Engineer: A methionine on one of the target's helices has three side chains of the starting nanobody gathered around it. The target is a high-mobility group non-histone chromatin protein from Schizosaccharomyces.

Target sequence: MPRAPKSSKKKDPNAPKRNMSAFMFFSIANREKVKTENPDASFGAIGSLLGKKWKELTGDKRAPYEERAREDKDRYERERSDYDNKIINDAKKNAEKEESEEKND

Starting nanobody: EVQLVESGGGLVQPGGSLRLSCVGSGRIDGFDYLGWYRQAPGQEPEFLARIDLGDYTEYADSVKGRFTISRDLAKSTVYLQMDYLKPEDTAVYYCNAEYYDGGDDAWGQGTQVTVSS

In silico complex, binder last:
């Protein structure tokens, strides 16, 4: 049984994904390496190791991740604005339709 | 397969506090975000809070300053501390675990929180 109906009951699947932090971009790029280096580590231990590695990076080495995060924030803000405008426009269309139907009666 | 189980819900007076817990099993260490949502009857679920692998947190404006998410990864547990509760906070509260890329997320079955005199 596919799980898609379950996911749509919990969240609007059309809502844009929230933007990721620079640390999250770093984590995604590095987590498999850290897991391979630490095969017995728990969820918390991998997260802690990634956090430690992030704190040890200098500003130059952080910059690519910070740029990706800035770009993703811009992406999210555009998508959120479009999503919000669609909700407003759909509400206007529904109100106009209901008013028209009321007049025909 | 991961299972999430919420606890700590109940009846509380306005202005009161509750602490919700969410215990995960299985492969919880593969998720990117752990979070909380709530749903009142007839409403879409409302995002409340999430925490990522680096302990970066985000909150919905409706609960910022009143709710605090935290985690104890040694216990595979996520918490939601809820202070200054209002009748408008009455809902079923769900724990959630998500992947950054929108893969299959995990949800608990929910715990009822009722704020009433």
């Amino acid at each position: 049984m596919p799980r898609a109906p379950k996911s749509s009951k919990k969240k609007d699947p059309n809502a844009p994904k929230r933007n990721m932090s620079a640390f999250m971009f770093f984590s995604i790029a590095n987590r498999e390496k850290v897991k391979t280096e630490n095969p017995d580590a728990s969820f918390g231990a991998i997260g802690s190791l990634l956090g430690k590695k992030w704190k040890e990076l200098t500003g130059d080495k952080r910059a690519p991740y910070e740029e990706r995060a800035r770009e993703d924030k811009d992406r999210y803000e555009r998508e959120r604005s479009d999503y919000d405008n669609k909700i407003i426009n759909d509400a206007k269309k529904n109100a106009e339709k209901e008013e028209s139907e009321e007049k025909n009666d | 397969e991961v299972q999430l189980v919420e606890s700590g819900g109940g009846l509380v007076q306005p202005g009161g506090s509750l602490r919700l817990s969410c215990v995960g099993s299985g492969r919880i260490d593969g998720f990117d975000y752990l979070g909380w949502y709530r749903q009142a009857p007839g409403q879409e679920p409302e995002f409340l809070a999430r925490i990522d692998l680096g302990d970066y947190t985000e909150y919905a404006d409706s609960v910022k300053g009143r709710f605090t998410i935290s985690r104890d990864l040694a216990k595979s547990t996520v918490y939601l501390q809820m202070d200054y509760l209002k009748p408008e906070d009455t809902a079923v509260y769900y724990c959630n675990a998500e992947y950054y890329d929108g893969g299959d997320d995990a949800w608990g079955q929910g715990t009822q929180v009722t704020v009433s005199s």

What holds them together?

Analyst: Nothing here is measured in a lab; the structures and each mutation's effect are computed predictions. Numbering is sequential along each chain, with no antibody scheme. The methionine is target M24, met by binder D32, Y33 and D52. Binder L53 rests against target F23, and binder Y100 against target M20 and I28. Salt bridges link binder D32 to target R31, binder E58 to target R18, and binder E98 and D105 to target K11.

Engineer: Trial 1 combines G54M and E58Y in CDR2 with Y100D in CDR3. How does it fare?

Analyst: It ranks worse, with no reliable binding pose. Binder E58 gives up the charge that pairs with target R18, and a carboxylate replaces the ring lying on target M20 and I28. Either could hurt, as could the added bulk near target F23.

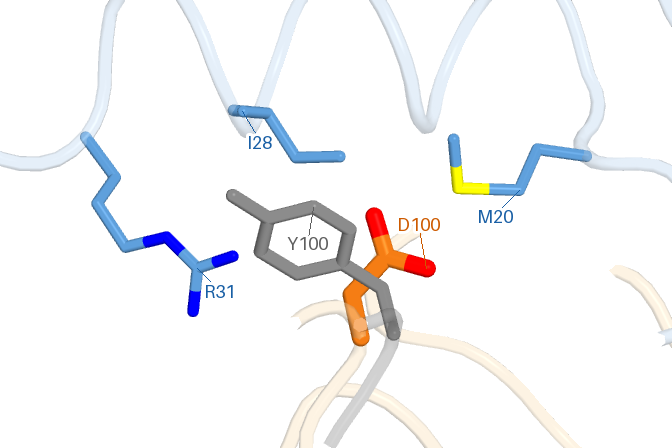
Y100D overlaid on the earlier pose near target M20, I28 and R31, with the old side chain gray, the new one orange and target residues blue. Throughout, dashed lines are the polar contacts of just the one model drawn; a bond that most other predictions lack is treated as absent in the text.

Engineer: What does D32M in CDR1 do in trial 2?

Analyst: Computed binding stays about level. The salt bridge to target R31 goes, and methionine only grazes target M24. The pose shifts, though: binder F31 meets target S27 and R31, and binder Y37 hydrogen-bonds to target K11, which may compensate. The starting design stays.

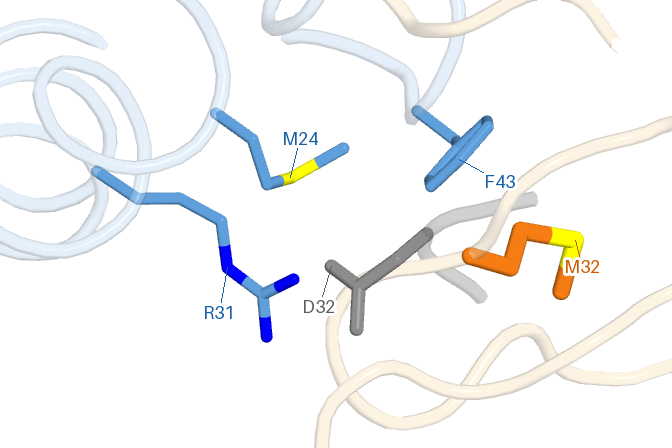
D32M with target M24, R31 and F43.

Engineer: Trial 3 brings D52Y in CDR2, plus Y100F and G102E in CDR3.

Analyst: Together they are predicted to destabilize the complex, and the pose becomes uncertain. A large ring replaces a small acid beside target M24, binder Y100 loses its hydroxyl, and a flexible glycine near target K17 gains a side chain. Their effects can't be separated.

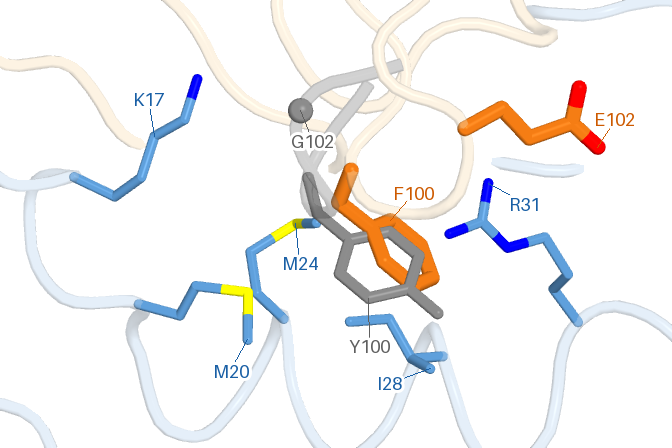
Y100F and G102E overlaid on the earlier pose near target K17, M20, M24 and I28.

Engineer: And D105Q in CDR3, trial 4?

Analyst: It ranks about the same and isn't kept. The neutral amide loses the salt bridge to target K11 and finds no lasting replacement, so that pairing seems to contribute little.

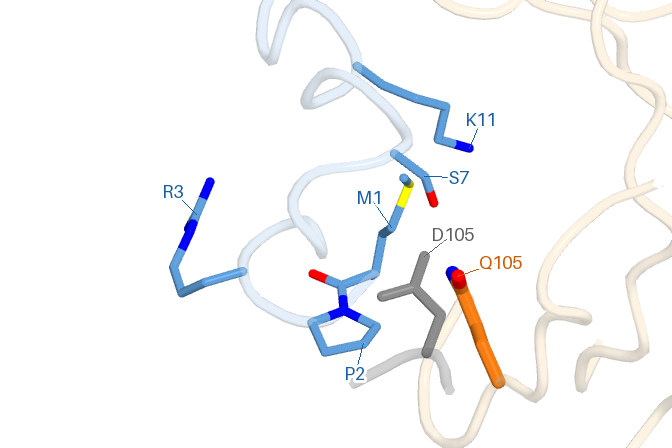
D105Q with target R3, S7 and K11.

Engineer: What happens with D52L alone in trial 5?

Analyst: Computed binding goes down, and no dependable pose emerges. Leucine might seem a natural neighbor for target M24, but the aspartate apparently offers something through its polarity or smaller size that leucine cannot.

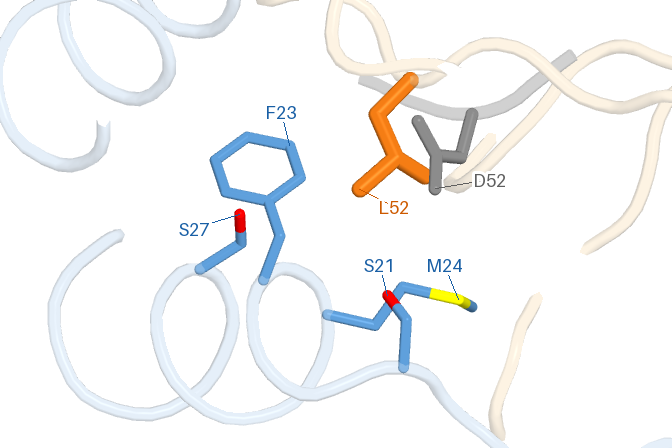
D52L with target S21, F23 and M24.

Engineer: Trial 6 is D104Y in CDR3.

Analyst: The ranking is essentially unchanged, so it isn't adopted. Neither side chain keeps in touch with the target, leaving the ring nothing to cover. Elsewhere, binder R50 stops leaning on target R18.

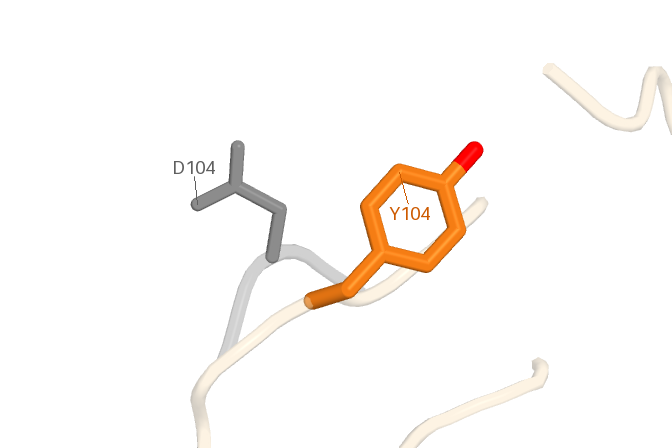
D104Y, with the old binder overlaid on the new pose and no target residue close enough to draw.

Engineer: How about Y100N in trial 7?

Analyst: This mutation is predicted to destabilize the complex, leaving no trustworthy pose. It is the only change, which points to the tyrosine itself. A short amide probably cannot cover the hydrophobic surface of target M20 and I28.

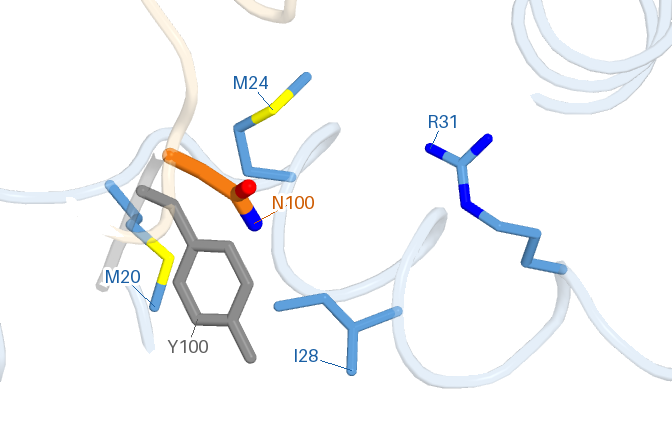
Y100N with target M20, M24, I28 and R31.

Engineer: Trial 8 joins D29A and D32R in CDR1 with R50F in CDR2.

Analyst: The trio ranks worse, without a settled pose. Binder D29 has no stable contact to lose at this stage. D32R puts a positive charge where an acid pairs with target R31, while R50F removes one beside target R18. The first could outweigh the second, but neither is isolated.

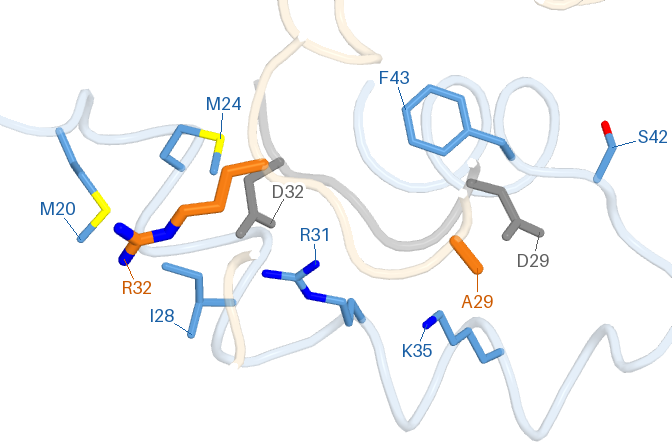
D32R and D29A overlaid on the earlier pose near target M24, R31 and F43.

Engineer: What comes of D104Q in trial 9?

Analyst: Computed binding goes up, making this the best design so far. Like the aspartate, glutamine has no persistent target contact, so the effect looks indirect. Binder D52 now reaches target F23, and binder R50 no longer holds its charge close to target R18. The contacts don't reveal how the mutation causes that.

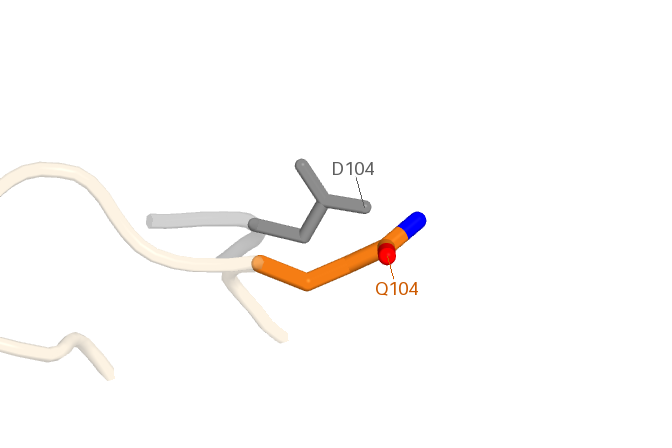
D104Q, with the old binder overlaid on the new pose and no target residue close enough to draw.

Engineer: With Q104 carried forward, trial 10 makes Y100T.

Analyst: It ranks far worse, and the pose is no longer well defined. In the best design so far, the tyrosine lies across target M24 and I28. Threonine, like asparagine, is presumably too short to span them.

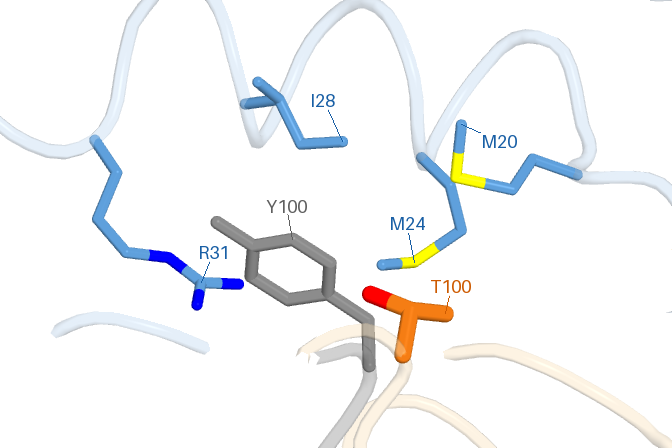
Y100T with target M20, M24, I28 and R31.

Engineer: Trial 11 has D29R in CDR1, with G54Y and Y56F in CDR2.

Analyst: Computed binding goes down sharply, with no convincing pose. Binder D29 by now touches target G44 and hydrogen-bonds to target S48, a role that a long, positive arginine may not fill. Binder Y56, against target S21, F23 and W54, loses its hydroxyl, and binder G54 gains a ring near target F23. Any of these could be responsible.

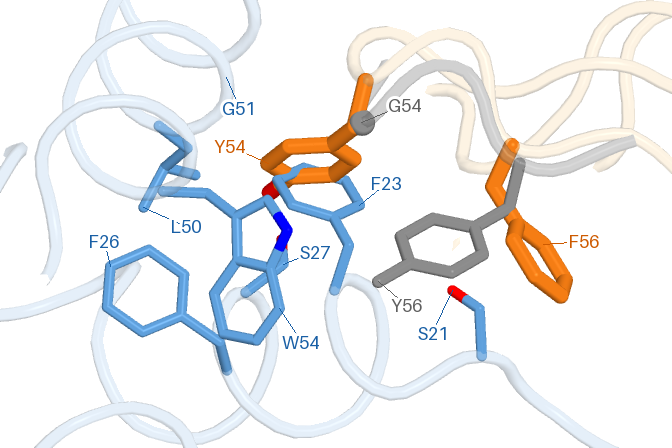
Y56F and G54Y overlaid on the earlier pose near target S21, F23 and W54.

Engineer: What about R50W, L53Y and Y56S, all in CDR2, for trial 12?

Analyst: They are predicted to destabilize the complex greatly, and no clear pose remains. Binder R50 gives up the side chain that hydrogen-bonds to the backbone of target N19. Binder L53 grows against target F23 and G47, while serine removes the ring meeting target F23 and W54. No single mutation can be blamed.

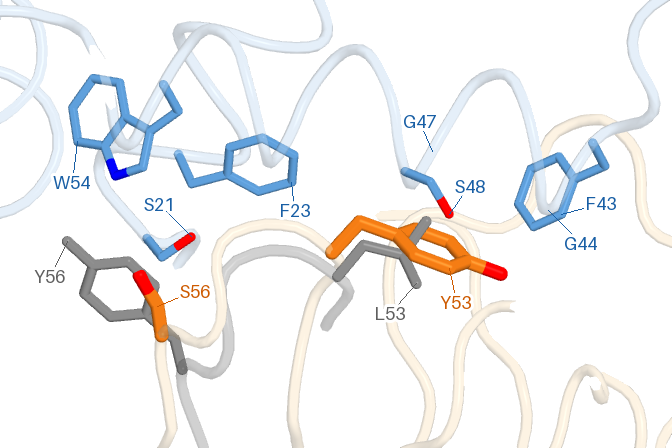
L53Y and Y56S with target S21, F23, G47 and W54.

Engineer: Trial 13 is E58D in CDR2.

Analyst: It is predicted to stabilize the complex and becomes the best design so far. The glutamate at this point merely rests against target R18, whereas aspartate forms a salt bridge. Binder Y59 adds a backbone hydrogen bond to that arginine, and binder Y56 hydrogen-bonds to target W54. The same charge on a shorter side chain seems to seat the loop better.

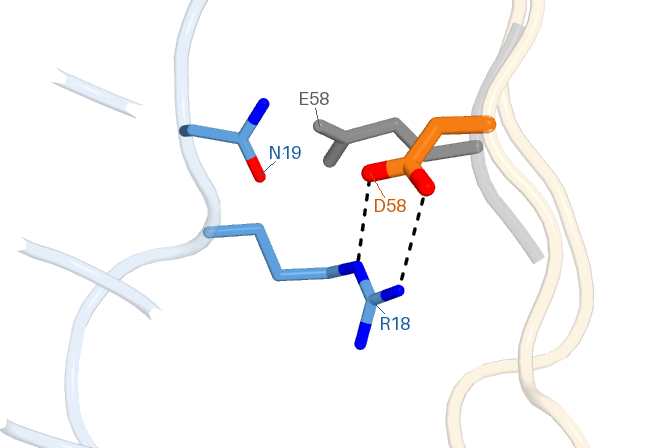
E58D with target R18 and N19.

Engineer: On top of D58 and Q104, trial 14 adds G30F in CDR1.

Analyst: That ranks worse. Glycine only brushes target F43 and G44, and the new ring does settle against F43, while binder W107 gains a hydrogen bond to target S8. But binder D29 loses its bond to target S48, binder D52 leaves target F23, and binder L53 leaves target G47. The bulk probably displaces both loops.

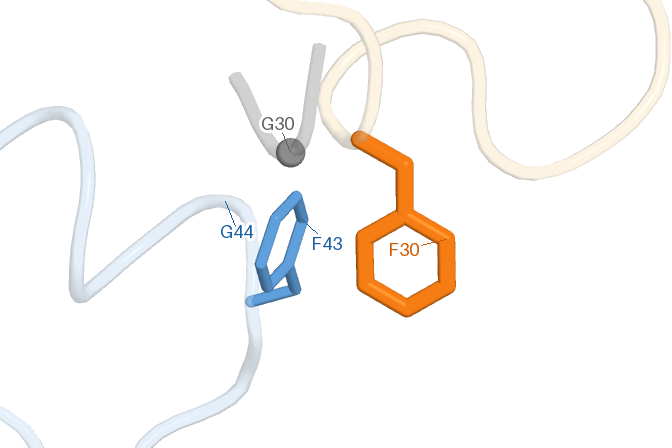
G30F with target F43 and G44.

Engineer: Trial 15 repeats D52L on the current design.

Analyst: Computed binding goes down steeply, again without a credible pose. Here the aspartate hydrogen-bonds to target S21 while tucked against target F23 and M24. Leucine's side chain cannot make that bond, a plausible reason for the loss.

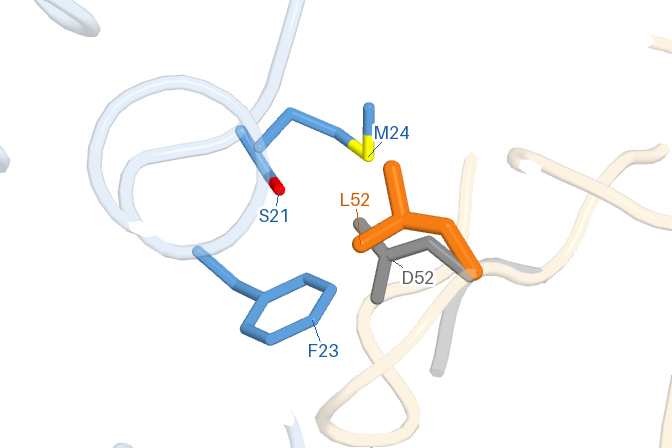
D52L overlaid on the earlier pose near target S21, F23 and M24.

Engineer: And Y33N in CDR1, trial 16?

Analyst: The variant ranks far worse. Asparagine still touches target M24, but the pose moves. Binder D52 loses M24, binder Y37 loses target K11, and binder Y56 loses its bond to target W54, though it gains contact with target A22. Binder R50 and R71 come near the like charges of target R18 and K55. The ring likely sets the nanobody's orientation.

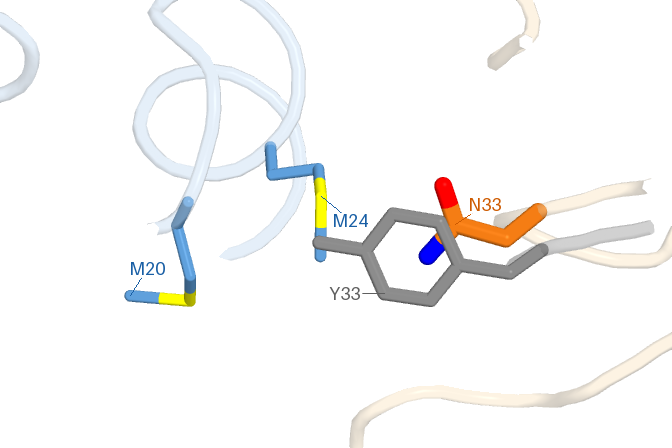
Y33N with target M20 and M24.

Engineer: What does Y59S in CDR2 do in trial 17?

Analyst: It is predicted to destabilize the complex. The backbone hydrogen bond to target R18 disappears. Serine has the same backbone, so the tyrosine ring may work by holding that stretch in position.

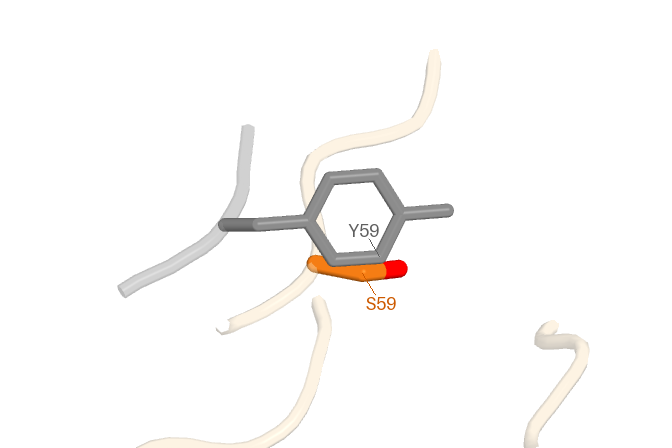
Y59S, with no target residue close enough to draw.

Engineer: Trial 18 combines L53A and D55N in CDR2 with Y99E in CDR3.

Analyst: Computed binding goes down. Alanine keeps target F23 but no longer reaches target G47, and asparagine drops the salt bridge to target K55. Glutamate still touches target F43, as binder F31 now does, though a charge is a poor match for that ring. Binder D52 loses target F23, binder Y56 loses its bond to target W54, and binder R50 nears target R18. The cost may be shared.

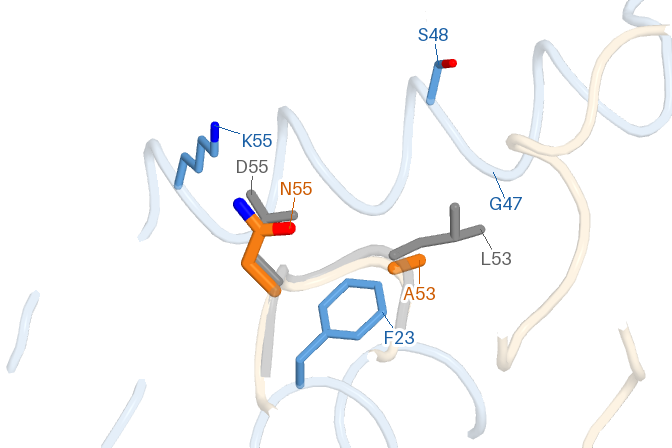
L53A and D55N with target F23, G47 and K55.

Engineer: Trial 19 makes L53W in CDR2, with Y99F and Q104D in CDR3.

Analyst: This set ranks better and is kept. Tryptophan retains the contacts with target F23 and G47, where the glycine plausibly leaves room for a broad ring. Phenylalanine keeps target F43, and binder Y100 gains a backbone hydrogen bond to target K17. Binder position 104 returns to aspartate, still without a lasting contact, so the earlier glutamine is not essential here. None of the three can be credited alone.

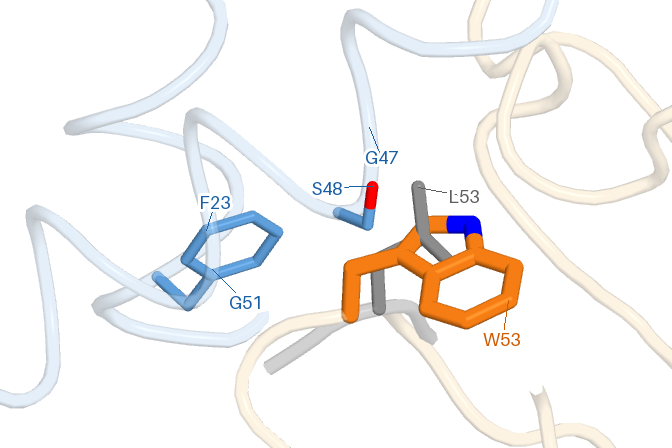
L53W with target F23, G47, S48 and G51.

Engineer: Which design comes out best overall?

Analyst: The one from trial 19, which differs from the start by L53W, E58D and Y99F. It ranks far better than the starting design, and its interface is predicted with confidence.

Final nanobody: EVQLVESGGGLVQPGGSLRLSCVGSGRIDGFDYLGWYRQAPGQEPEFLARIDWGDYTDYADSVKGRFTISRDLAKSTVYLQMDYLKPEDTAVYYCNAEFYDGGDDAWGQGTQVTVSS

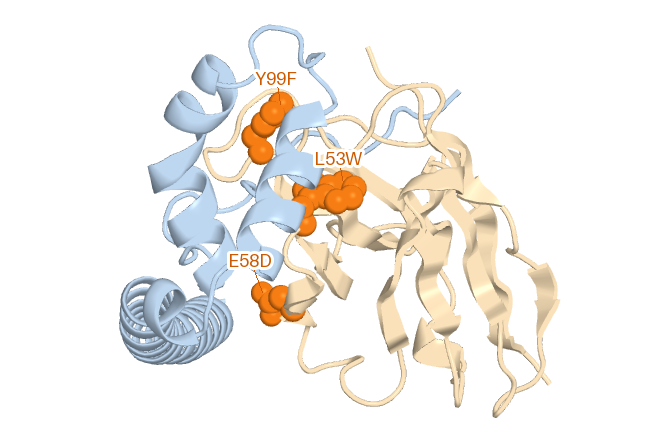
The whole final complex, with the target pale blue, the binder pale orange and side chains that differ from the start as orange spheres.

Engineer: So what does this target want from a binder?

Analyst: The predictions favor aromatic cover for its hydrophobic helical surface. Binder Y100 over target M20, M24 and I28, and binder Y33 on target M24, have the firmest support from single mutations. Binder W53 and Y56 around target F23, and binder F99 on target F43, fit that pattern but are only changed in combination.

They also favor short, well-placed acids: binder D52 bonding to target S21, and binder D58 pairing with target R18, where binder Y59 adds a backbone bond. Binder D29 at target S48 and binder D55 at target K55 look useful, on weaker evidence. Binder G30 is best left small, and its backbone bonds to target G44 in the final model.

The changes to avoid are small polar residues at binder positions 33, 59 and 100, leucine at 52, and a bulky ring at 30. Salt bridges are not equally valuable: those from binder D32 and D105 can each be removed from the starting design at little predicted cost.